# Shaping a minibinder against a phasin domain

The starting design is a 78-residue minibinder with two helices joined by a loop. It lies along a helical surface of a phasin domain-containing protein from Methyloceanibacter stevinii. All structures here, and all verdicts on whether a change helps, hurts or preserves binding, come from computation rather than measurement.

Target sequence: MLGRSLQSAVPAALAVNTKLVDIAHSNVSAGLELARDLAGAKTPMEAMRLGVAYWFNHMGAVQTQARELQSLSAAWVKTASDQIRPL

Starting design: MDEREAVREEAEEALSDVRLYRSEFDELDRLFPEPDDDDEGADDDPARAFIKLTKRFVFSDFDEQEDLIEDVLDSLRD

Folding the sequences together gives this model.
């Protein structure tokens, strides 16, 4: 009974780990793109426009990433809880 | 294929990329020409201050993302 239930939590934890790595890579890539764009900016106004765009995109990405992580984490906790829940 | 090993490979590749990207960011930041350098208050310009804070945030974020990937790798070594 118990042996089969304990094995199903690992795939959900791996899905969370995969998502965290994807998030980290994506966020750093966006930061580097901002740096490349700023290197080409000739005026403070151009640089400000680039920085504002970065922040809008970053905030949107954070919201999406948080929802995805919450969904994956909830599935992982539910799977683990169902397997070890006391009566 | 071992799903744990696949995640580890992805994390190691991402860590290598993040370290390279941080190095490129540092190089670009040193080479980044200051915004328009006319004589009139460029250093006190709110746009320059905003960009300076934004660059500091991005640099700090690189550290946090690198640490996150390292933590994932540590969790997979067991």
């Amino acid at each position: 009974m118990l042996g089969r239930s304990l094995q199903s939590a690992v795939p959900a934890a791996l899905a969370v780990n995969t998502k965290l790595v994807d998030i980290a890579h994506s966020n750093v890539s966006a930061g580097l793109e901002l740096a490349r764009d700023l290197a080409g900016a000739k005026t403070p106004m151009e640089a400000m426009r680039l920085g504002v765009a970065y922040w809008f995109n970053h905030m949107g990405a954070v919201q999406t990433q948080a929802r995805e992580l919450q969904s994956l984490s909830a599935a992982w906790v539910k799977t683990a809880s169902d397997q070890i829940r006391p009566l | 294929m071992d799903e744990r090993e696949a995640v580890r490979e992805e994390a190691e590749e991402a860590l290598s990329d993040v370290r390279l990207y941080r190095s490129e960011f540092d190089e670009l930041d040193r080479l980044f020409p200051e915004p328009d350098d006319d004589d009139e208050g460029a250093d006190d310009d709110p746009a320059r201050a905003f960009i300076k804070l934004t660059k500091r945030f991005v640099f700090s974020d690189f550290d946090e993302q690198e640490d996150l990937i390292e933590d994932v790798l540590d969790s997979l070594r067991d």

The binder's first helix runs from target L14 past H25 and L32 to R36. Its second helix returns from target P44 and M48, over W55 and V28, to L20 and N17. Each round is compared with the parent, the best design so far.

## Round 1: D36N and F57M

Problem: Binder D36, in the loop, has no steady target contact, while F57 rests against target Y54, W55 and H58. What follows from changing D to N at position 36 and F to M at position 57?

Solution: Predicted affinity is lower, and the parent stays. N36 remains uninvolved, and M57 reaches only target W55. A flexible methionine probably covers this aromatic patch less well than a flat ring.

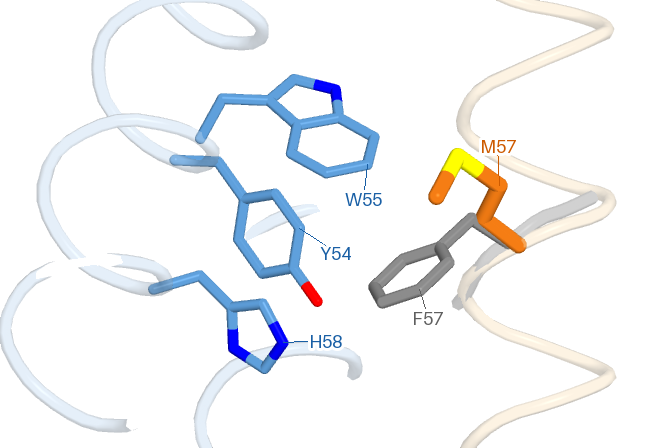
F57M beside target Y54, W55 and H58, with the old side chain gray, the new one orange and target residues blue. Here and below, any dashes link polar atoms that lie close in one sampled model; the text counts only contacts that most of the models share.

## Round 2: F57I, Q65E and L68K

Problem: Binder F57 lies on the target's aromatic patch, Q65 on target A24, N27 and V28, and L68 on target L20. What about F to I at position 57, Q to E at 65 and L to K at 68?

Solution: The set is predicted to be strongly deleterious and is dropped. No reliable bound structure emerges. Losing a ring and placing charges against largely nonpolar surface could both contribute.

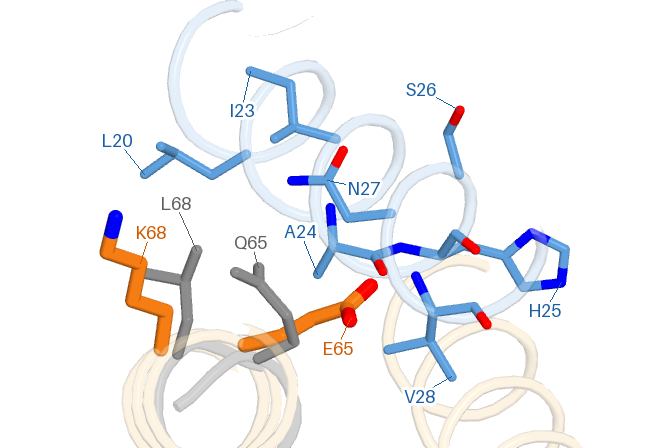
Q65E and L68K overlaid on the earlier design's pose, near target L20, A24, N27 and V28.

## Round 3: E10K and I51V

Problem: Binder E10 grazes target T18 and V21, and I51 sits against target L38, A47 and M48. How does the design fare with E to K at position 10 and I to V at 51?

Solution: Predicted affinity is higher, making this the new parent. K10 leans on target T18 and forms a salt bridge with target D22. V51 keeps target L38 and A47 but loses M48, while binder R48 gains target P44. Placing a positive charge beside an aspartate plausibly helps, though neither change is tested alone.

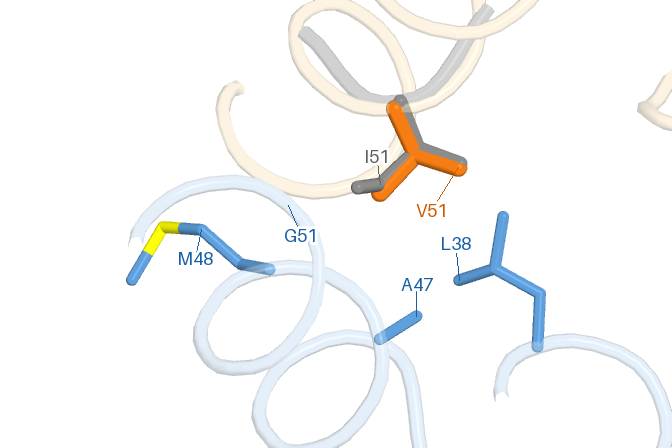
I51V among target L38, A47, M48 and G51.

## Round 4: R4W, A14S and D61Y

Problem: In this parent, R4 brushes target L14, A14 lies against target H25, and D61 skims target N27. What comes of R to W at position 4, A to S at 14 and D to Y at 61?

Solution: Predicted affinity falls sharply, so the parent is kept. The binder's placement becomes uncertain, leaving no contacts to explain the result.

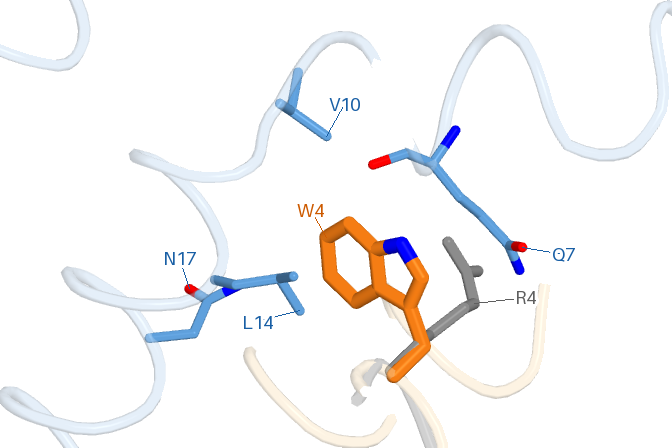
R4W near target Q7, V10, L14 and N17.

## Round 5: E3P, V7I and S75V

Problem: Binder E3 lightly touches target P11 and L14, V7 rests on target L14, and S75 grazes target N17. What is the effect of E to P at position 3, V to I at 7 and S to V at 75?

Solution: These changes are predicted to be highly deleterious and are discarded. The complex cannot be modelled with confidence. Proline and valine are poorer helix formers than the residues they replace, which might unsettle the binder's ends.

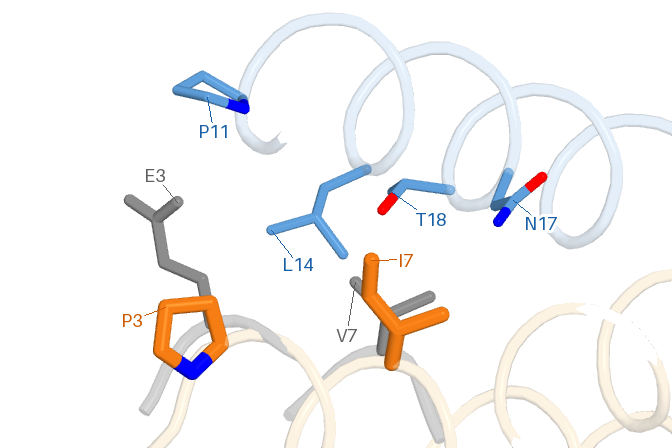
V7I and E3P near target P11, L14, N17 and T18.

## Round 6: F57I and V72L

Problem: Binder F57 covers target Y54, W55 and H58, and V72 nestles among target N17, L20 and V21. What happens with F to I at position 57 and V to L at 72?

Solution: The parent stays, as predicted affinity is much lower. No dependable pose is found. Isoleucine at 57 is shared with round 2, casting suspicion on the lost ring without clearing L72.

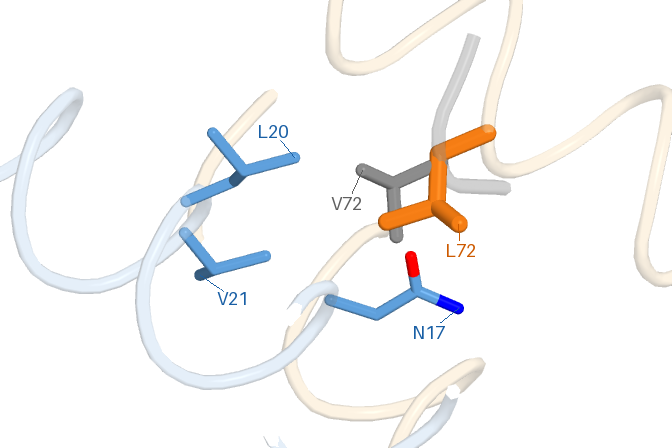
V72L beside target N17, L20 and V21.

## Round 7: V18F and F25Q

Problem: Binder V18 contacts target V28, and F25 contacts target A35. How do V to F at position 18 and F to Q at 25 play out?

Solution: The pair is predicted to be deleterious and is not kept. F18 adds target A24, but Q25 has no lasting contact. Elsewhere the first helix trades contacts: V7, A11 and D17 gain some, while K10 loses target T18 and Y21 loses target H25 and S29. The bulkier F18 may shift the helix just as its nonpolar hold at 25 disappears.

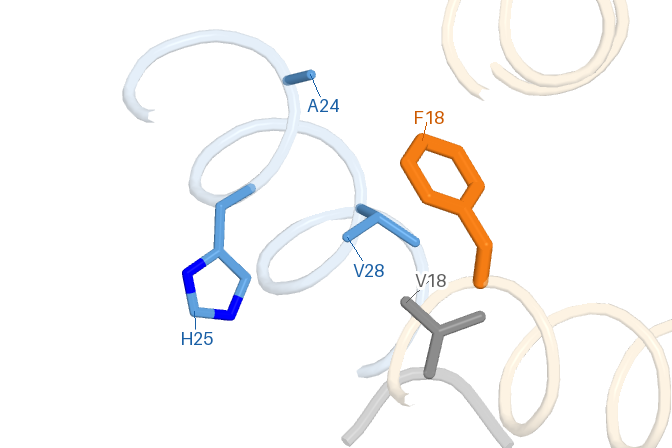
V18F near target A24, H25 and V28.

## Round 8: A14T, Y21K and D36H

Problem: Binder A14 touches target H25, Y21 spans target H25, V28, S29 and L32, and D36 makes no steady contact. What results from A to T at position 14, Y to K at 21 and D to H at 36?

Solution: The combination is predicted to be beneficial and becomes the parent. T14 touches target V21 as well as H25. K21 hydrogen-bonds to target H25 and S29 while still lying along V28, S29 and L32, and H36 stays uninvolved. Binder K10 gains target V21, and D17 loses its packing against target H25. Lysine's greasy stem and charged tip seem suited to this mixed surface, though the credit may be shared.

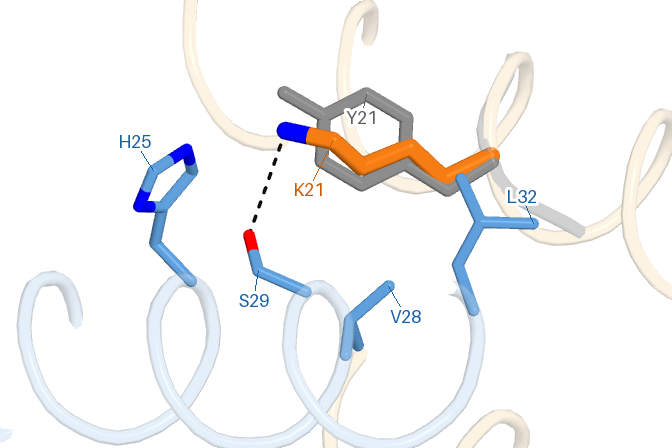
Y21K beside target H25, V28, S29 and L32.

## Round 9: D44N, R48L and V72Q

Problem: Binder D44 has no steady contact, R48 touches target P44, and V72 meets target N17, L20 and V21. What do D to N at position 44, R to L at 48 and V to Q at 72 bring?

Solution: The set is predicted to be neutral, so the parent stands. N44 stays free, L48 keeps target P44, and Q72 hydrogen-bonds to target N17 while retaining L20 and V21. Binder A11 and F25 gain packing, but K10 loses target V21 and K21 loses its bond to target S29. Gains and losses may cancel.

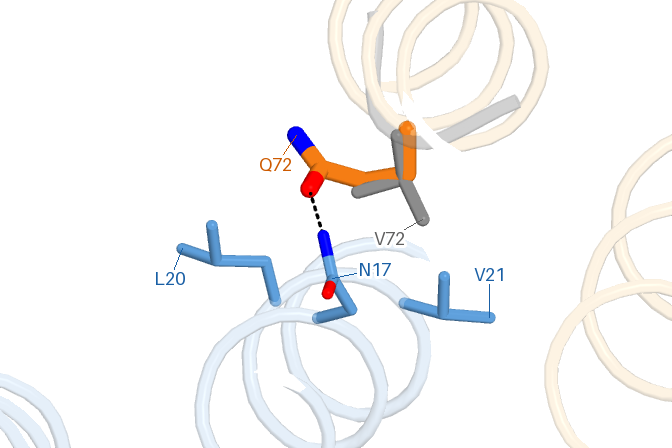
V72Q beside target N17, L20 and V21.

## Round 10: S23A and F57Y

Problem: Binder S23 makes no lasting contact, and F57 lies on target Y54, W55 and H58. Where do S to A at position 23 and F to Y at 57 lead?

Solution: Predicted affinity is about the same, and neither change is adopted. A23 remains uninvolved. Y57 preserves the ring's contacts and adds a hydrogen bond to target H58, suggesting that the ring matters more than the hydroxyl.

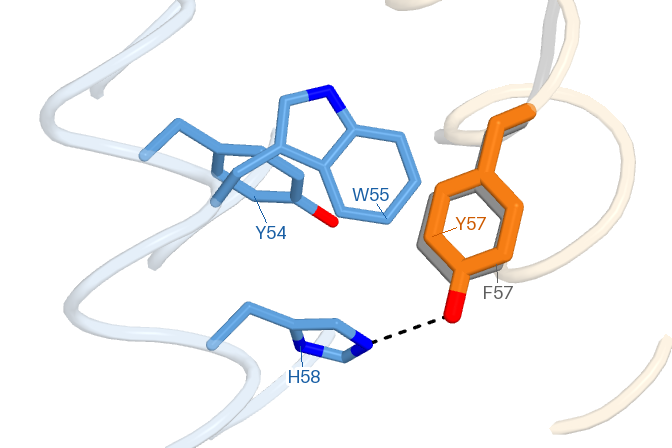
F57Y against target Y54, W55 and H58.

## Round 11: T14F, D45V and A47Y

Problem: Binder T14 sits against target V21 and H25, D45 brushes target P44, and A47 meets target P44 and M48. What about T to F at position 14, D to V at 45 and A to Y at 47?

Solution: A large drop in predicted affinity leaves the parent in place. No trustworthy pose is obtained. Aromatic rings may not fit where small side chains lie close to the target.

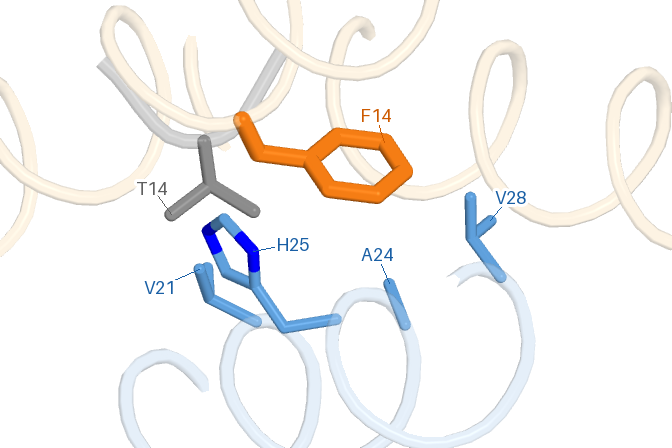
T14F near target V21, A24, H25 and V28.

## Round 12: A11R, Q65E and V72Q

Problem: Binder A11 grazes target V21, Q65 lies on target A24, N27 and V28, and V72 touches target N17, L20 and V21. What follows from A to R at position 11, Q to E at 65 and V to Q at 72?

Solution: The variant is set aside, with far lower predicted affinity. Its binding mode is unresolved. Since Q72 is tolerated in round 9, the newly charged R11 and E65 are the likelier causes.

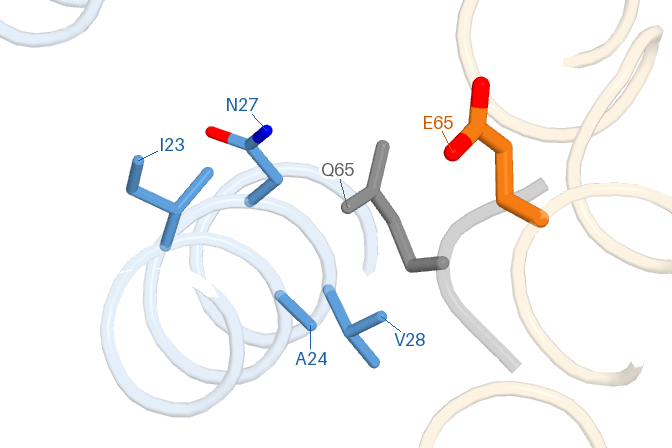
Q65E superposed on the earlier design's pose, near target I23, A24, N27 and V28.

## Round 13: E3M and T14K

Problem: Binder E3 skims target L14, and T14 rests on target V21 and H25. How does the design respond to E to M at position 3 and T to K at 14?

Solution: The pair is predicted to be strongly deleterious and is dropped. The binder finds no convincing placement. A long, charged lysine may crowd position 14, although M3 cannot be ruled out.

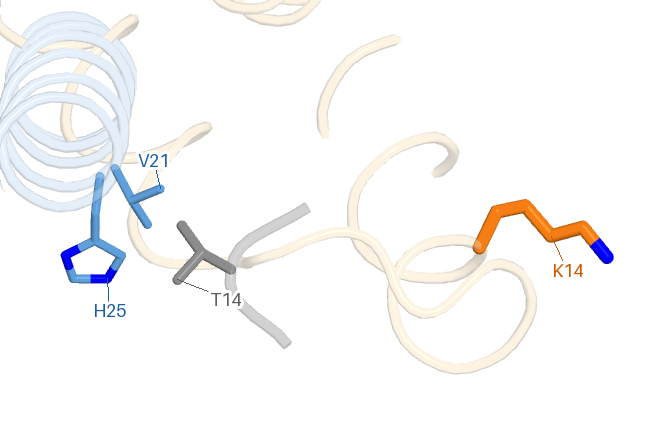
T14K overlaid on the earlier design's pose, beside target V21 and H25.

## Round 14: F50S, F57L and F62I

Problem: Binder F50 covers target M48, G51, V52 and W55, F57 covers target Y54, W55 and H58, and F62 covers target V28 and G31. What comes of F to S at position 50, F to L at 57 and F to I at 62?

Solution: Predicted affinity is much lower, and the parent remains. S50 retains only target M48, L57 scarcely reaches target W55, and I62 just brushes target V28. Binder D61 gains hydrogen bonds to target Y54 and H58, but K21 loses its bonds and A47 loses target M48. The rings probably supply coverage that smaller side chains cannot, particularly over the target's glycines.

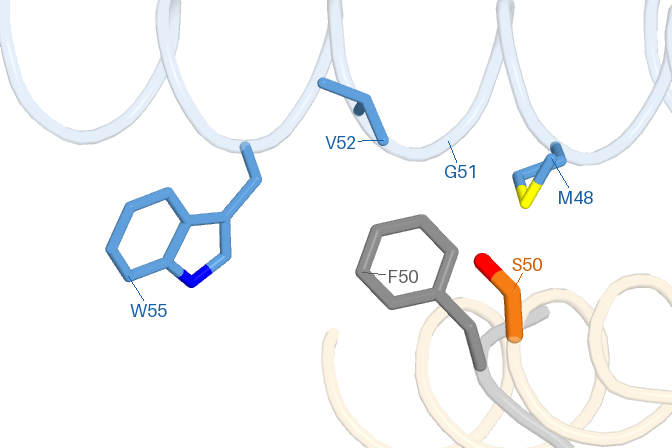
F50S near target M48, G51, V52 and W55.

## Round 15: L28N, F57Y and Q65E

Problem: Binder L28 presses on target A35 and R36, F57 on the target's aromatic patch, and Q65 on target A24, N27 and V28. What is the effect of L to N at position 28, F to Y at 57 and Q to E at 65?

Solution: Predicted affinity drops steeply, so nothing is kept. N28 makes only glancing contacts. Y57 and E65 keep their neighbours and hydrogen-bond to target H58 and N27, respectively. Y57 is tolerated in round 10, which points to lost packing at 28, the cost of burying a charge at 65, or both.

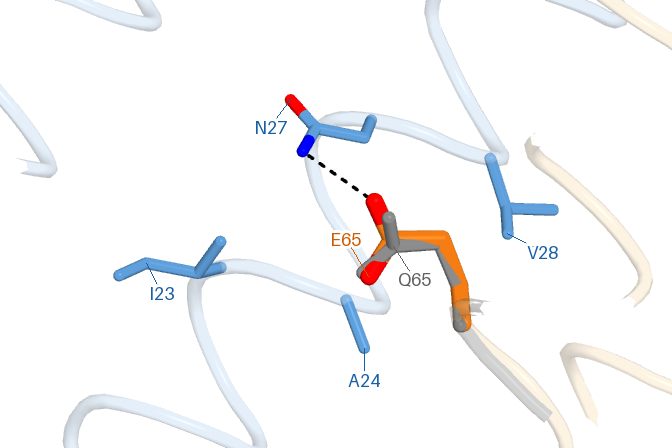
Q65E beside target I23, A24, N27 and V28.

## Round 16: V18W, A47H and R48L

Problem: Binder V18 touches target V28, A47 touches target P44 and M48, and R48 touches target P44. What happens with V to W at position 18, A to H at 47 and R to L at 48?

Solution: The changes are predicted to be very deleterious and are not carried forward. The bound arrangement is uncertain. With L48 tolerated in round 9, added bulk at 18 or 47 is the more plausible cause, echoing rounds 7 and 11.

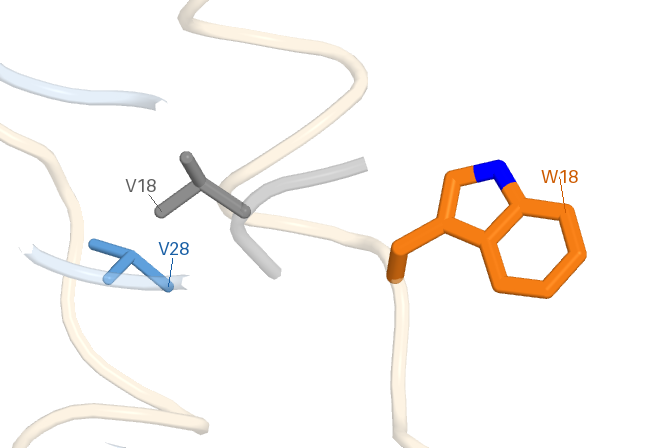
V18W placed on the earlier design's pose, beside target V28.

## Round 17: E12Q and V72Q

Problem: Binder E12 has no steady contact, and V72 sits among target N17, L20 and V21. What results from E to Q at position 12 and V to Q at 72?

Solution: Predicted affinity is essentially unchanged, and the parent holds. Q12 stays free, while Q72 again bonds to target N17 and keeps L20 and V21. Binder A11, V18 and F25 gain packing, and K10 loses target V21. This partly polar site apparently accepts glutamine about as well as valine.

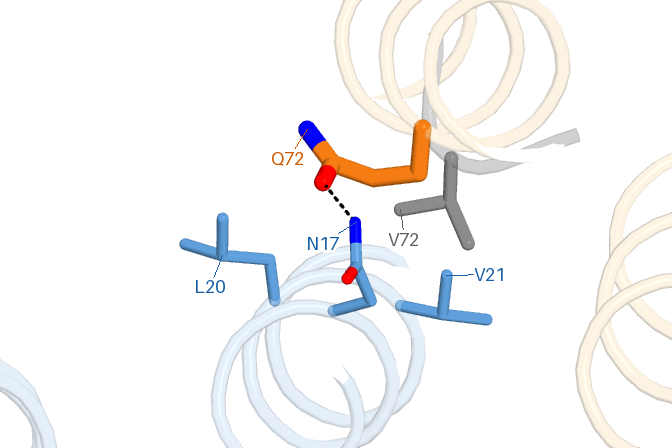
V72Q among target N17, L20 and V21.

## Round 18: A11R and L28N

Problem: Binder A11 lightly touches target V21, and L28 lies against target A35 and R36. How do A to R at position 11 and L to N at 28 fare together?

Solution: With predicted affinity far lower, the pair is discarded. No credible pose results. Each change also appears in an earlier steep decline, so both are suspect, but neither is isolated.

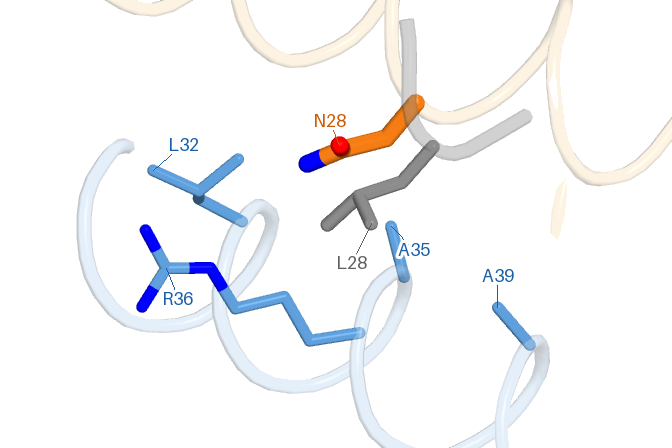
L28N near target L32, A35, R36 and A39.

## Round 19: R48D, L68Q and V72A

Problem: Binder R48 meets target P44, L68 meets target L20, and V72 meets target N17, L20 and V21. What follows from R to D at position 48, L to Q at 68 and V to A at 72?

Solution: The set is predicted to be highly deleterious, and the parent is retained. D48 hardly reaches target P44, Q68 only skims target L20, and A72 grazes target N17 and V21. Binder K10 also loses target V21, and K21 its bond to target S29. Shorter or less greasy side chains likely loosen both ends of the second helix.

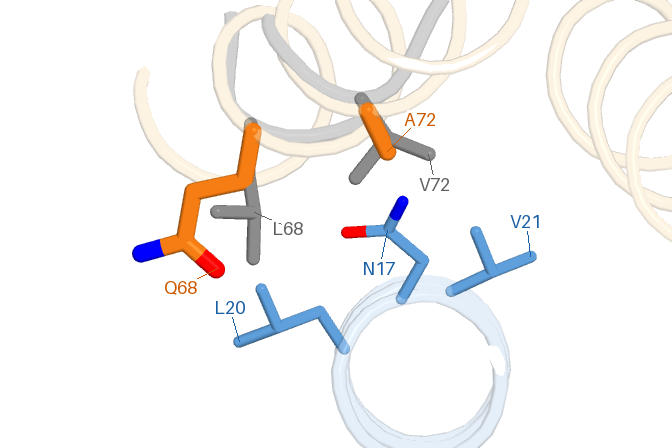
V72A and L68Q near target N17, L20 and V21.

## The final design

The best design comes from round 8 and carries E10K, A14T, Y21K, D36H and I51V. Its predicted affinity is much higher than the starting design's, and its interface is modelled with confidence.

Final sequence: MDEREAVREKAEETLSDVRLKRSEFDELDRLFPEPHDDDEGADDDPARAFVKLTKRFVFSDFDEQEDLIEDVLDSLRD

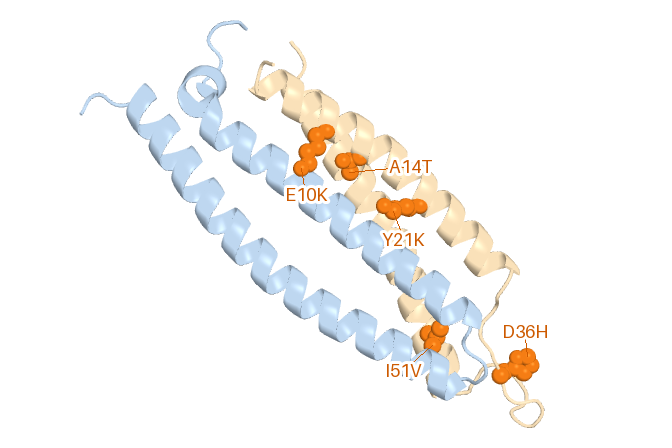
The whole final complex, with the target pale blue, the binder pale orange and side chains that differ from the start as orange spheres.

## What this target wants

The predictions favor broad nonpolar coverage from the binder's second helix: F50 over target G51 and W55, phenylalanine or tyrosine at 57 against target Y54, W55 and H58, and F62 over target V28 and G31. They also favor keeping binder L68 on target L20, neutral Q65 near target N27, and valine or glutamine at 72.

On the first helix, they favor binder K10 beside target D22, compact T14 and V18, K21 reaching target H25 and S29, and nonpolar F25 and L28 over target A35.

Because the changes come in groups, the warnings are inferences. The predictions disfavor removing the second helix's rings, adding bulk at binder positions 11, 14, 18 or 47, placing glutamate at 65, and making 25, 28 or 68 polar. An extra hydrogen bond is no guarantee of higher predicted affinity, especially when packing is lost elsewhere.